The target was chorismate mutase from Mycobacteriales, an enzyme that converts chorismate to prephenate on the way to aromatic amino acids. The site was a largely helical surface, edged by loops, where hydrophobic side chains lay among polar and charged ones. The binder was a nanobody of 117 residues.

Target sequence: MAANKWNTKAPIEDPARVEQVLVTVATDASAQGVDPDRVRRMFRDQISATESIQYTRFAQWKLDPAVAPATAPDLASSRGVIDGLNRTMVDQMVAQWPLLQSPDCGQRVREATDAVAASRGLDELYRHALSFATRSYCG

Starting binder: QLQLVESGGGLVQAGGSLRLSCTASGSSDAMGWFRQGPGKEREFVAVILGRFGETYYVDSVKGRFTISRDNAKNTLYLQMNSLKSEDTAVYYCAAIVRILVEIEYYWGKGTRVTVSS

Structure prediction before any mutation:
Amino acid sequence: MAANKWNTKAPIEDPARVEQVLVTVATDASAQGVDPDRVRRMFRDQISATESIQYTRFAQWKLDPAVAPATAPDLASSRGVIDGLNRTMVDQMVAQWPLLQSPDCGQRVREATDAVAASRGLDELYRHALSFATRSYCG
Amino acid sequence: QLQLVESGGGLVQAGGSLRLSCTASGSSDAMGWFRQGPGKEREFVAVILGRFGETYYVDSVKGRFTISRDNAKNTLYLQMNSLKSEDTAVYYCAAIVRILVEIEYYWGKGTRVTVSS
């Protein structure tokens, strides 16, 4: 997504699109019986973390455009796919909701984020972003 | 690194059928098929999402192509029926990995499908 925005000169932040996503995920959370305001905050943190990554990548590519990736084929132009991926994430939050309410939540979230970072080889930028993105998972 | 290996491409007459397979070295949040026809850009064909197996197709293949996934084998399939000459392309398997709301793509080497009239 960052590469496509870079190559098309599209803005990183899209407040209207963000609000659409947040309304959709909150509605889905409510329909599945979990706190829609909590899910909205969780998604907002993830979106903010992603925007931070995109700003950092744009800054790097501004200084060294030759390392910027070429535009990838754009699955994101299929709106149904992105909405489906967001719905999948809400379903996972619902499935894990009892854990998110438990006193073990903080430890389990830290363990999960460490495991994801290790298994995917995430660099320091993504590790920081993942920590920020999960800061409201436990309340 | 996630590795993807496609198979099942070949030559088939119009109206015929072909089944593509793609084996992944690990799991992903979604998997899909893209294709690149002669002199064209790579375009979306179909995707299947992880947990509930939701599928999406480009309009030109709806009703003719079926995407499916065997999670135990980490294998993605594309059943292509009623093939047309415009379906001729190199077909690429894609794995879609979500980190936060950011999406990263991993690609196979492609398998060629040729539909003769």

All structures and binding outcomes here were computed from models of the complex, and none was measured. Numbering runs sequentially along each chain, without an antibody scheme. Each step made one or more swaps in the best binder so far, called the reference.

## Step 1: L49D

Engineered into the starting reference, L49D was predicted to loosen binding. Binder L49 had rested against target G84 and L85, whereas the aspartate variant could not be placed reliably. A charge was probably a poor match for that nonpolar patch, and leucine stayed.

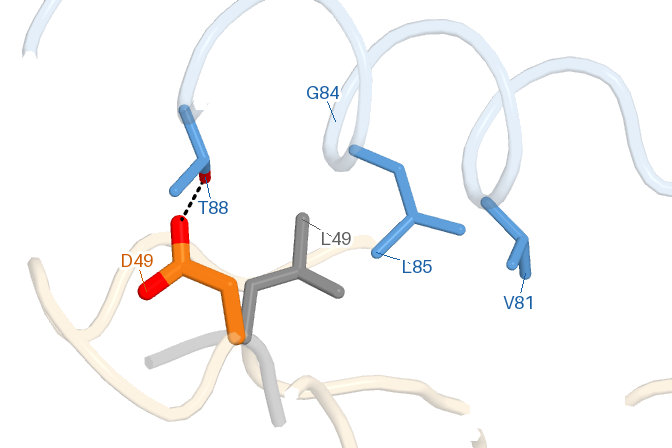
L49D beside target V81, G84, L85 and T88, with the old side chain in gray, the new one in orange and target residues in blue. Here and below, any dashes link polar atoms that lie close in one sampled model; some don't hold up in repeat predictions, and the text doesn't count them.

## Step 2: R98I

One would expect the R98I variant to bind more weakly than the reference. Binder R98 had lain against target L85 and M89, hydrogen bonding to N86, to the L85 backbone and, through its own backbone, to R120. Isoleucine gave no dependable pose, plausibly because it lacks arginine's reach and hydrogen-bond donors. Arginine was retained.

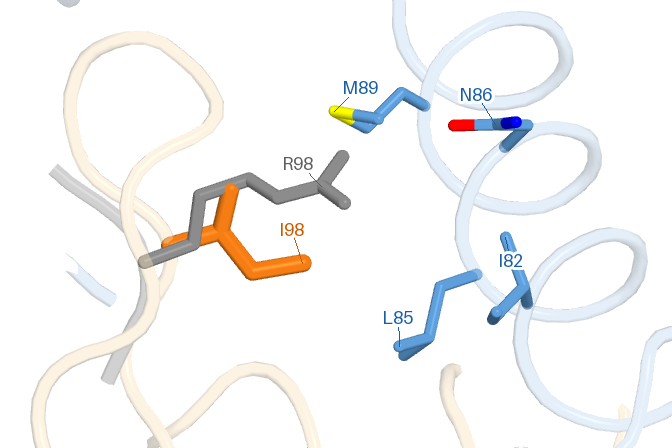
R98I with target I82, L85, N86 and M89.

## Step 3: V101Q

Relative to the reference, V101Q made the predicted interaction far stronger. Valine had touched only target T50, to which its backbone also hydrogen bonded. Glutamine kept those contacts, extended to target F43, Q46 and I47, and hydrogen bonded to Q46 and N86. Its longer, amide-tipped side chain apparently reached polar partners unavailable to valine.

Elsewhere, binder I96 met target V81 and binder E102 engaged target M1, while binder F44 and Y56 let go of target L75 and G80, respectively. This variant became the reference.

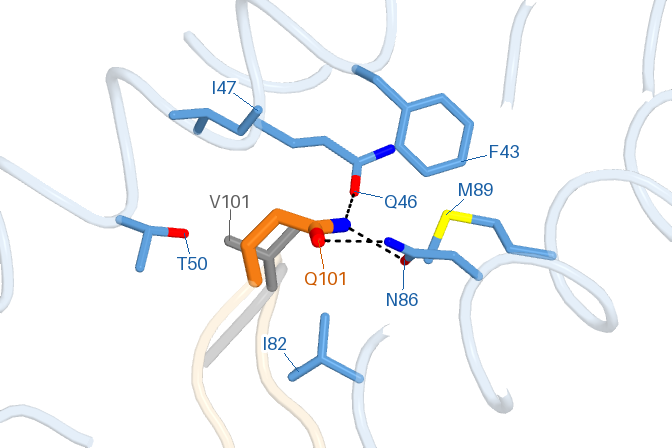
V101Q among target F43, Q46, I47, T50 and N86.

## Step 4: I99Q

Note on I99Q: predicted binding stayed about the same. Binder I99 had leaned on target L122 and Y126. With glutamine the nanobody sat differently, and the residue's backbone hydrogen bonded to target R87. The tie therefore said little about glutamine in the original location, and the swap was not kept.

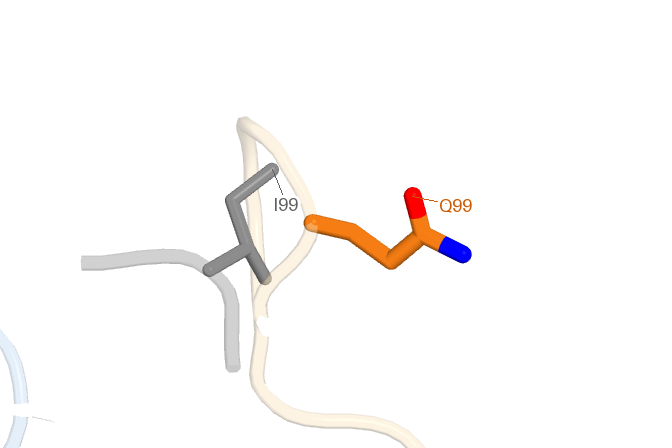
I99Q with the old binder overlaid on the new pose and no target residue near enough to draw.

## Step 5: L100G and Q101R

Engineered into the reference, L100G and Q101R roughly preserved modelled binding. Binder L100 had contacted target A129, L130 and A133, but glycine found no lasting partner. Arginine gave up the glutamine's network for a salt bridge to target D91 in a different pose, which may have offset the losses. Neither swap was carried forward.

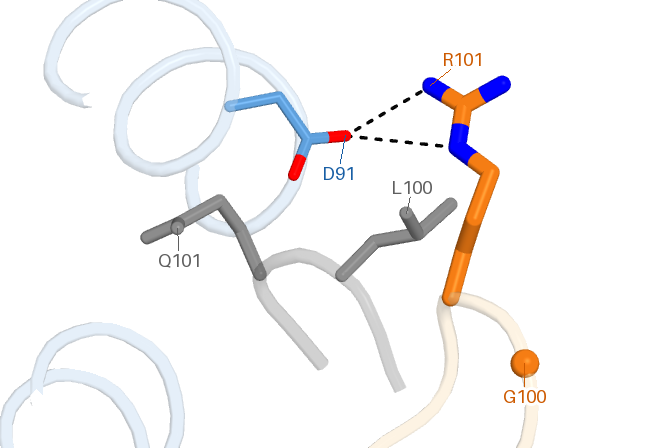
L100G and Q101R with target D91, the old binder overlaid on the new pose.

## Step 6: Q101R

One would expect Q101R alone to bind about as tightly as the reference. The pose again changed, and arginine only grazed target R87 and D91 instead of occupying the glutamine's pocket. These sparse contacts did not explain the tie. The reference stood.

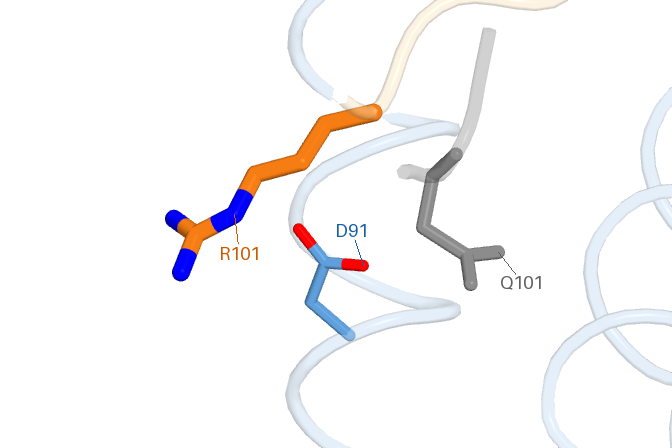
Q101R with target D91, the old binder overlaid on the new pose.

## Step 7: G50I and F52S

Relative to the reference, G50I with F52S made the computed interaction stronger. Binder position 50 had no stable target contact before or after. Binder F52 had lain against target D91, whereas serine just brushed target T88. Removing an aromatic ring from beside a carboxylate may have helped, but the contacts offered no clear cause and neither swap was tested alone. Both entered the reference.

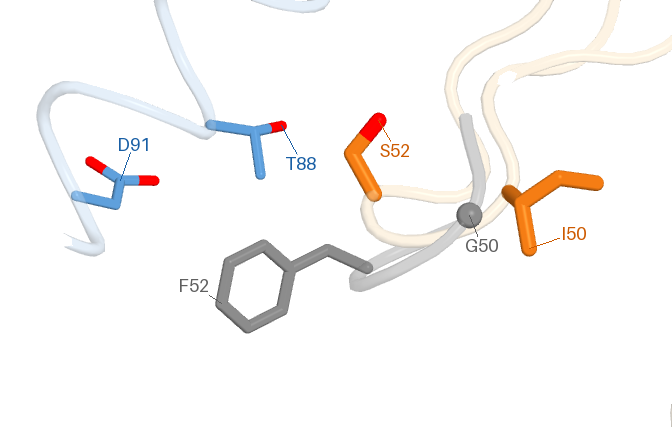
G50I and F52S with target T88 and D91.

## Step 8: I99L and I103L

Note on I99L with I103L: predicted binding went up. Binder position 99 went from packing against target L122 and Y126 to glancing contacts with those residues and with T50, I53 and R120. Binder L103 covered target S78, V81 and I82, just as isoleucine had. Altered branching may have eased the fit, though the gain could not be assigned to either swap. Both were carried forward.

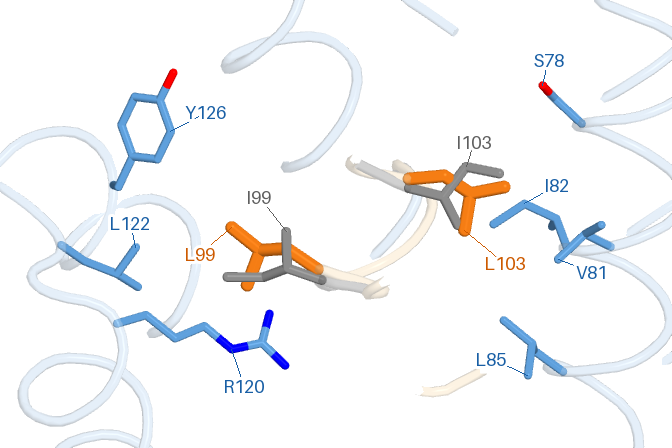
I99L and I103L with target S78, V81, I82, R120, L122 and Y126.

## Step 9: V47M and L49A

Engineered into the reference, V47M and L49A were predicted to loosen binding greatly. Methionine kept the valine's contact with target V81. Alanine lost the leucine's hold on target G84 and only skimmed L85 and T88, while binder R42 left target T71. A gap left by alanine or crowding by methionine could have been responsible. The pair was dropped.

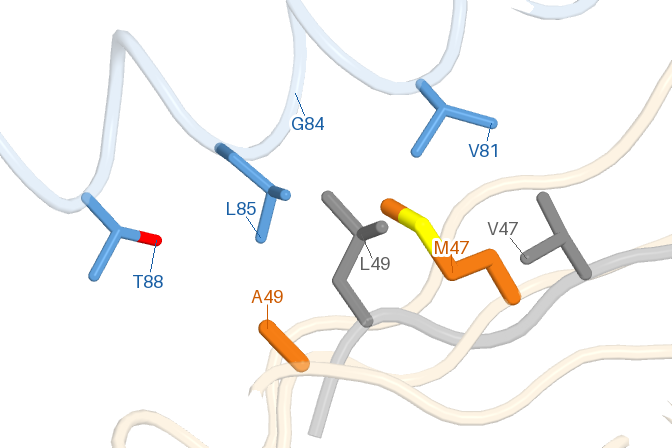
V47M and L49A with target V81, G84, L85 and T88.

## Step 10: L49I and L103T

One would expect the variant carrying L49I and L103T to bind far more weakly than the reference. Isoleucine retained target G84 and added L85. Threonine, however, made only faint contact with target M1 and I82, where leucine had covered S78, V81 and I82.

Binder Y56 gained contacts with target G80 and V81, but binder D29, R42 and F44 lost packing. Reduced hydrophobic cover at binder position 103 seemed the likelier cause, although this step alone could not separate the swaps. Neither was kept.

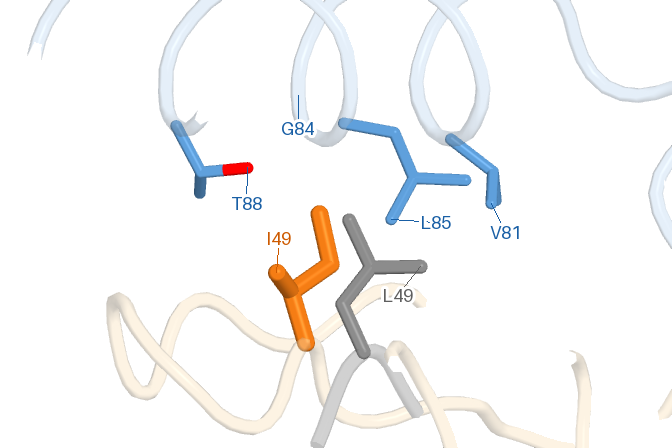
L49I with target V81, G84, L85 and T88.

## Step 11: R98M and E102L

Relative to the reference, R98M with E102L made the predicted interaction far weaker. Methionine still touched target L85 but lost M89 and all the arginine's hydrogen bonds. Binder E102 had formed a salt bridge with target R57 and hydrogen bonds to target Q54 and the backbone of M1 and A2. Leucine merely lay against target T50, I53 and Q54.

Framework contacts shifted too. Nonpolar packing apparently could not replace the polar network, though each swap's share was unknown. The reference was unchanged.

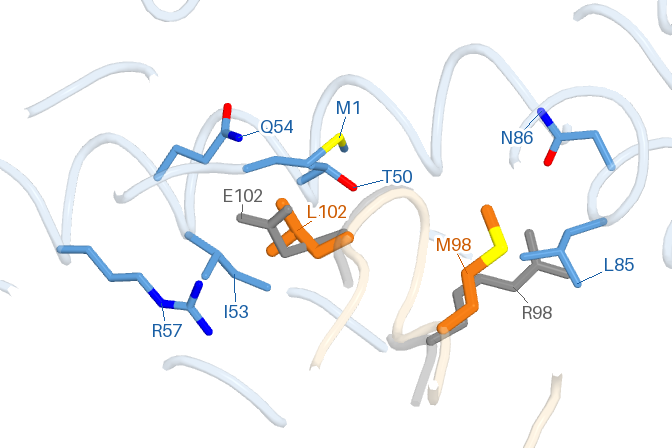
R98M and E102L with target M1, T50, I53, Q54, R57, L85 and N86.

## Step 12: L49Y

Note on L49Y: modelled binding went down. Where leucine had touched target G84, tyrosine spread over V81, G84 and L85 and hydrogen bonded to the backbone of G80 and V81. Yet binder V47 lost target V81, and binder R42 lost target T71. The ring may have won its contacts by displacing others, and leucine remained.

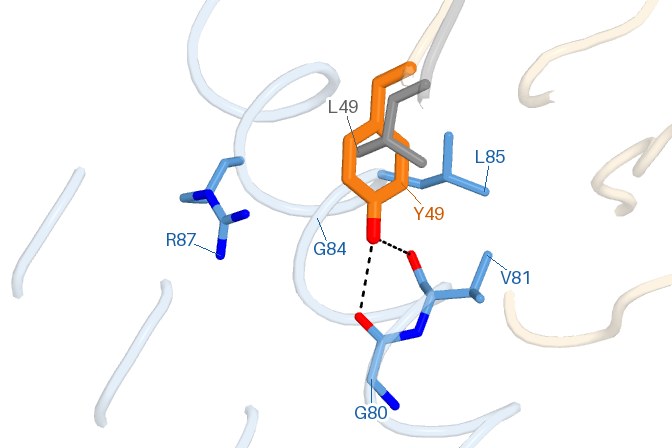
L49Y with target G80, V81, G84, L85 and R87.

## Step 13: Q101F

Engineered into the reference, Q101F loosened predicted binding. Phenylalanine occupied the same pocket and reached target V21 and F43, but forfeited the hydrogen bonds to target Q46 and N86. Several outlying contacts also rearranged. Extra packing seemingly did not repay the loss of the amide, and the swap was set aside.

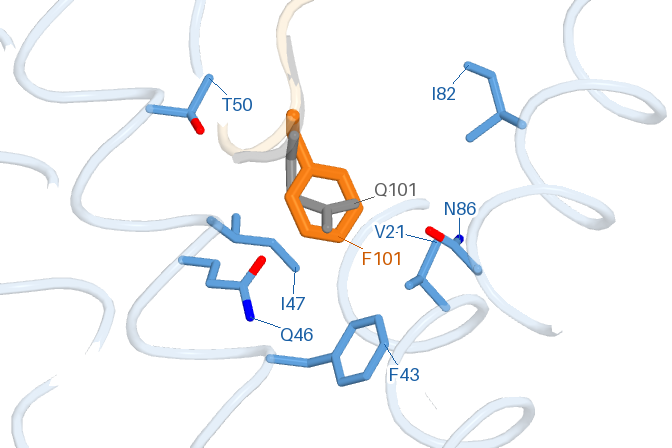
Q101F among target V21, F43, Q46, I47, T50 and N86.

## Step 14: Q101W

One would expect the Q101W variant to bind much more weakly than the reference. Tryptophan kept a hydrogen bond to target Q46 and reached V21 and I82, but lost the bond to N86. Binder R98 also shifted, gaining target I82 while losing M89 and its bond to the L85 backbone. The bulky ring probably disturbed this neighbouring anchor. Glutamine stayed.

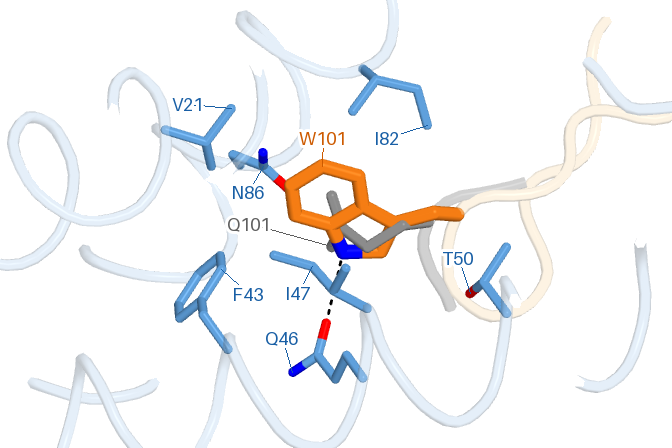
Q101W among target V21, Q46, I47, T50, I82 and N86.

## Step 15: L49I

Relative to the reference, L49I made the predicted interaction neither clearly stronger nor weaker. Isoleucine held target G84 as leucine had and added L85, suggesting that a similarly sized aliphatic residue fitted as well. This pointed to L103T as the main liability in step 10. The swap was not adopted.

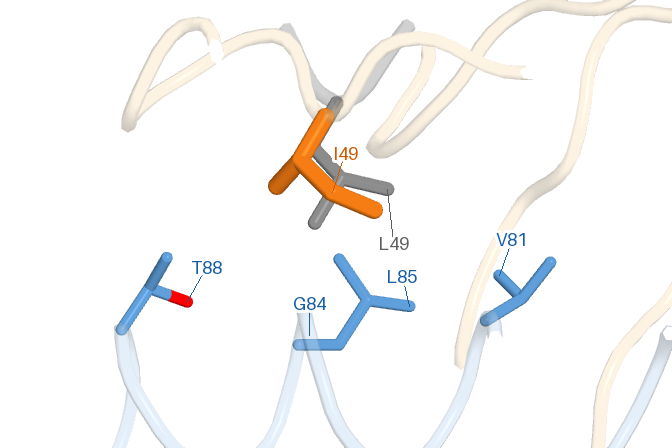
L49I beside target V81, G84, L85 and T88.

## The resulting design

The best design was the reference from step 8, carrying G50I, F52S, I99L, V101Q and I103L. It was predicted to bind far better than the start, with a confidently modelled interface.

Final binder: QLQLVESGGGLVQAGGSLRLSCTASGSSDAMGWFRQGPGKEREFVAVILIRSGETYYVDSVKGRFTISRDNAKNTLYLQMNSLKSEDTAVYYCAAIVRLLQELEYYWGKGTRVTVSS

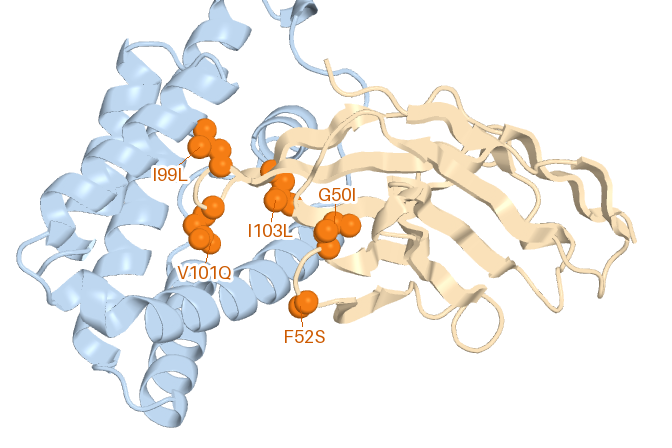
The whole final complex, with the target in pale blue, the binder in pale orange and side chains that differ from the start as orange spheres.

## What this target wants

The predictions favored an interface centred on binder residues 98 to 103. Glutamine at 101 gave the clearest gain, pairing with target Q46 and N86 while packing against I47 and T50. Binder R98 and E102 supplied polar anchors around target N86 and R57, respectively. Binder position 103 was best served by a hydrophobic side chain such as leucine over target V81 and I82.

Outside that loop, binder position 49 suited leucine or isoleucine against target G84. Binder I50 with S52, and L99 with L103, were favored as pairs.

The predictions argued against aspartate or tyrosine at binder position 49, the V47M and L49A pair, aromatic rings at 101, threonine at 103, and nonpolar replacement of R98, alone or together with E102. Glutamine at 99 and arginine at 101 moved the binder to a different pose with no predicted benefit.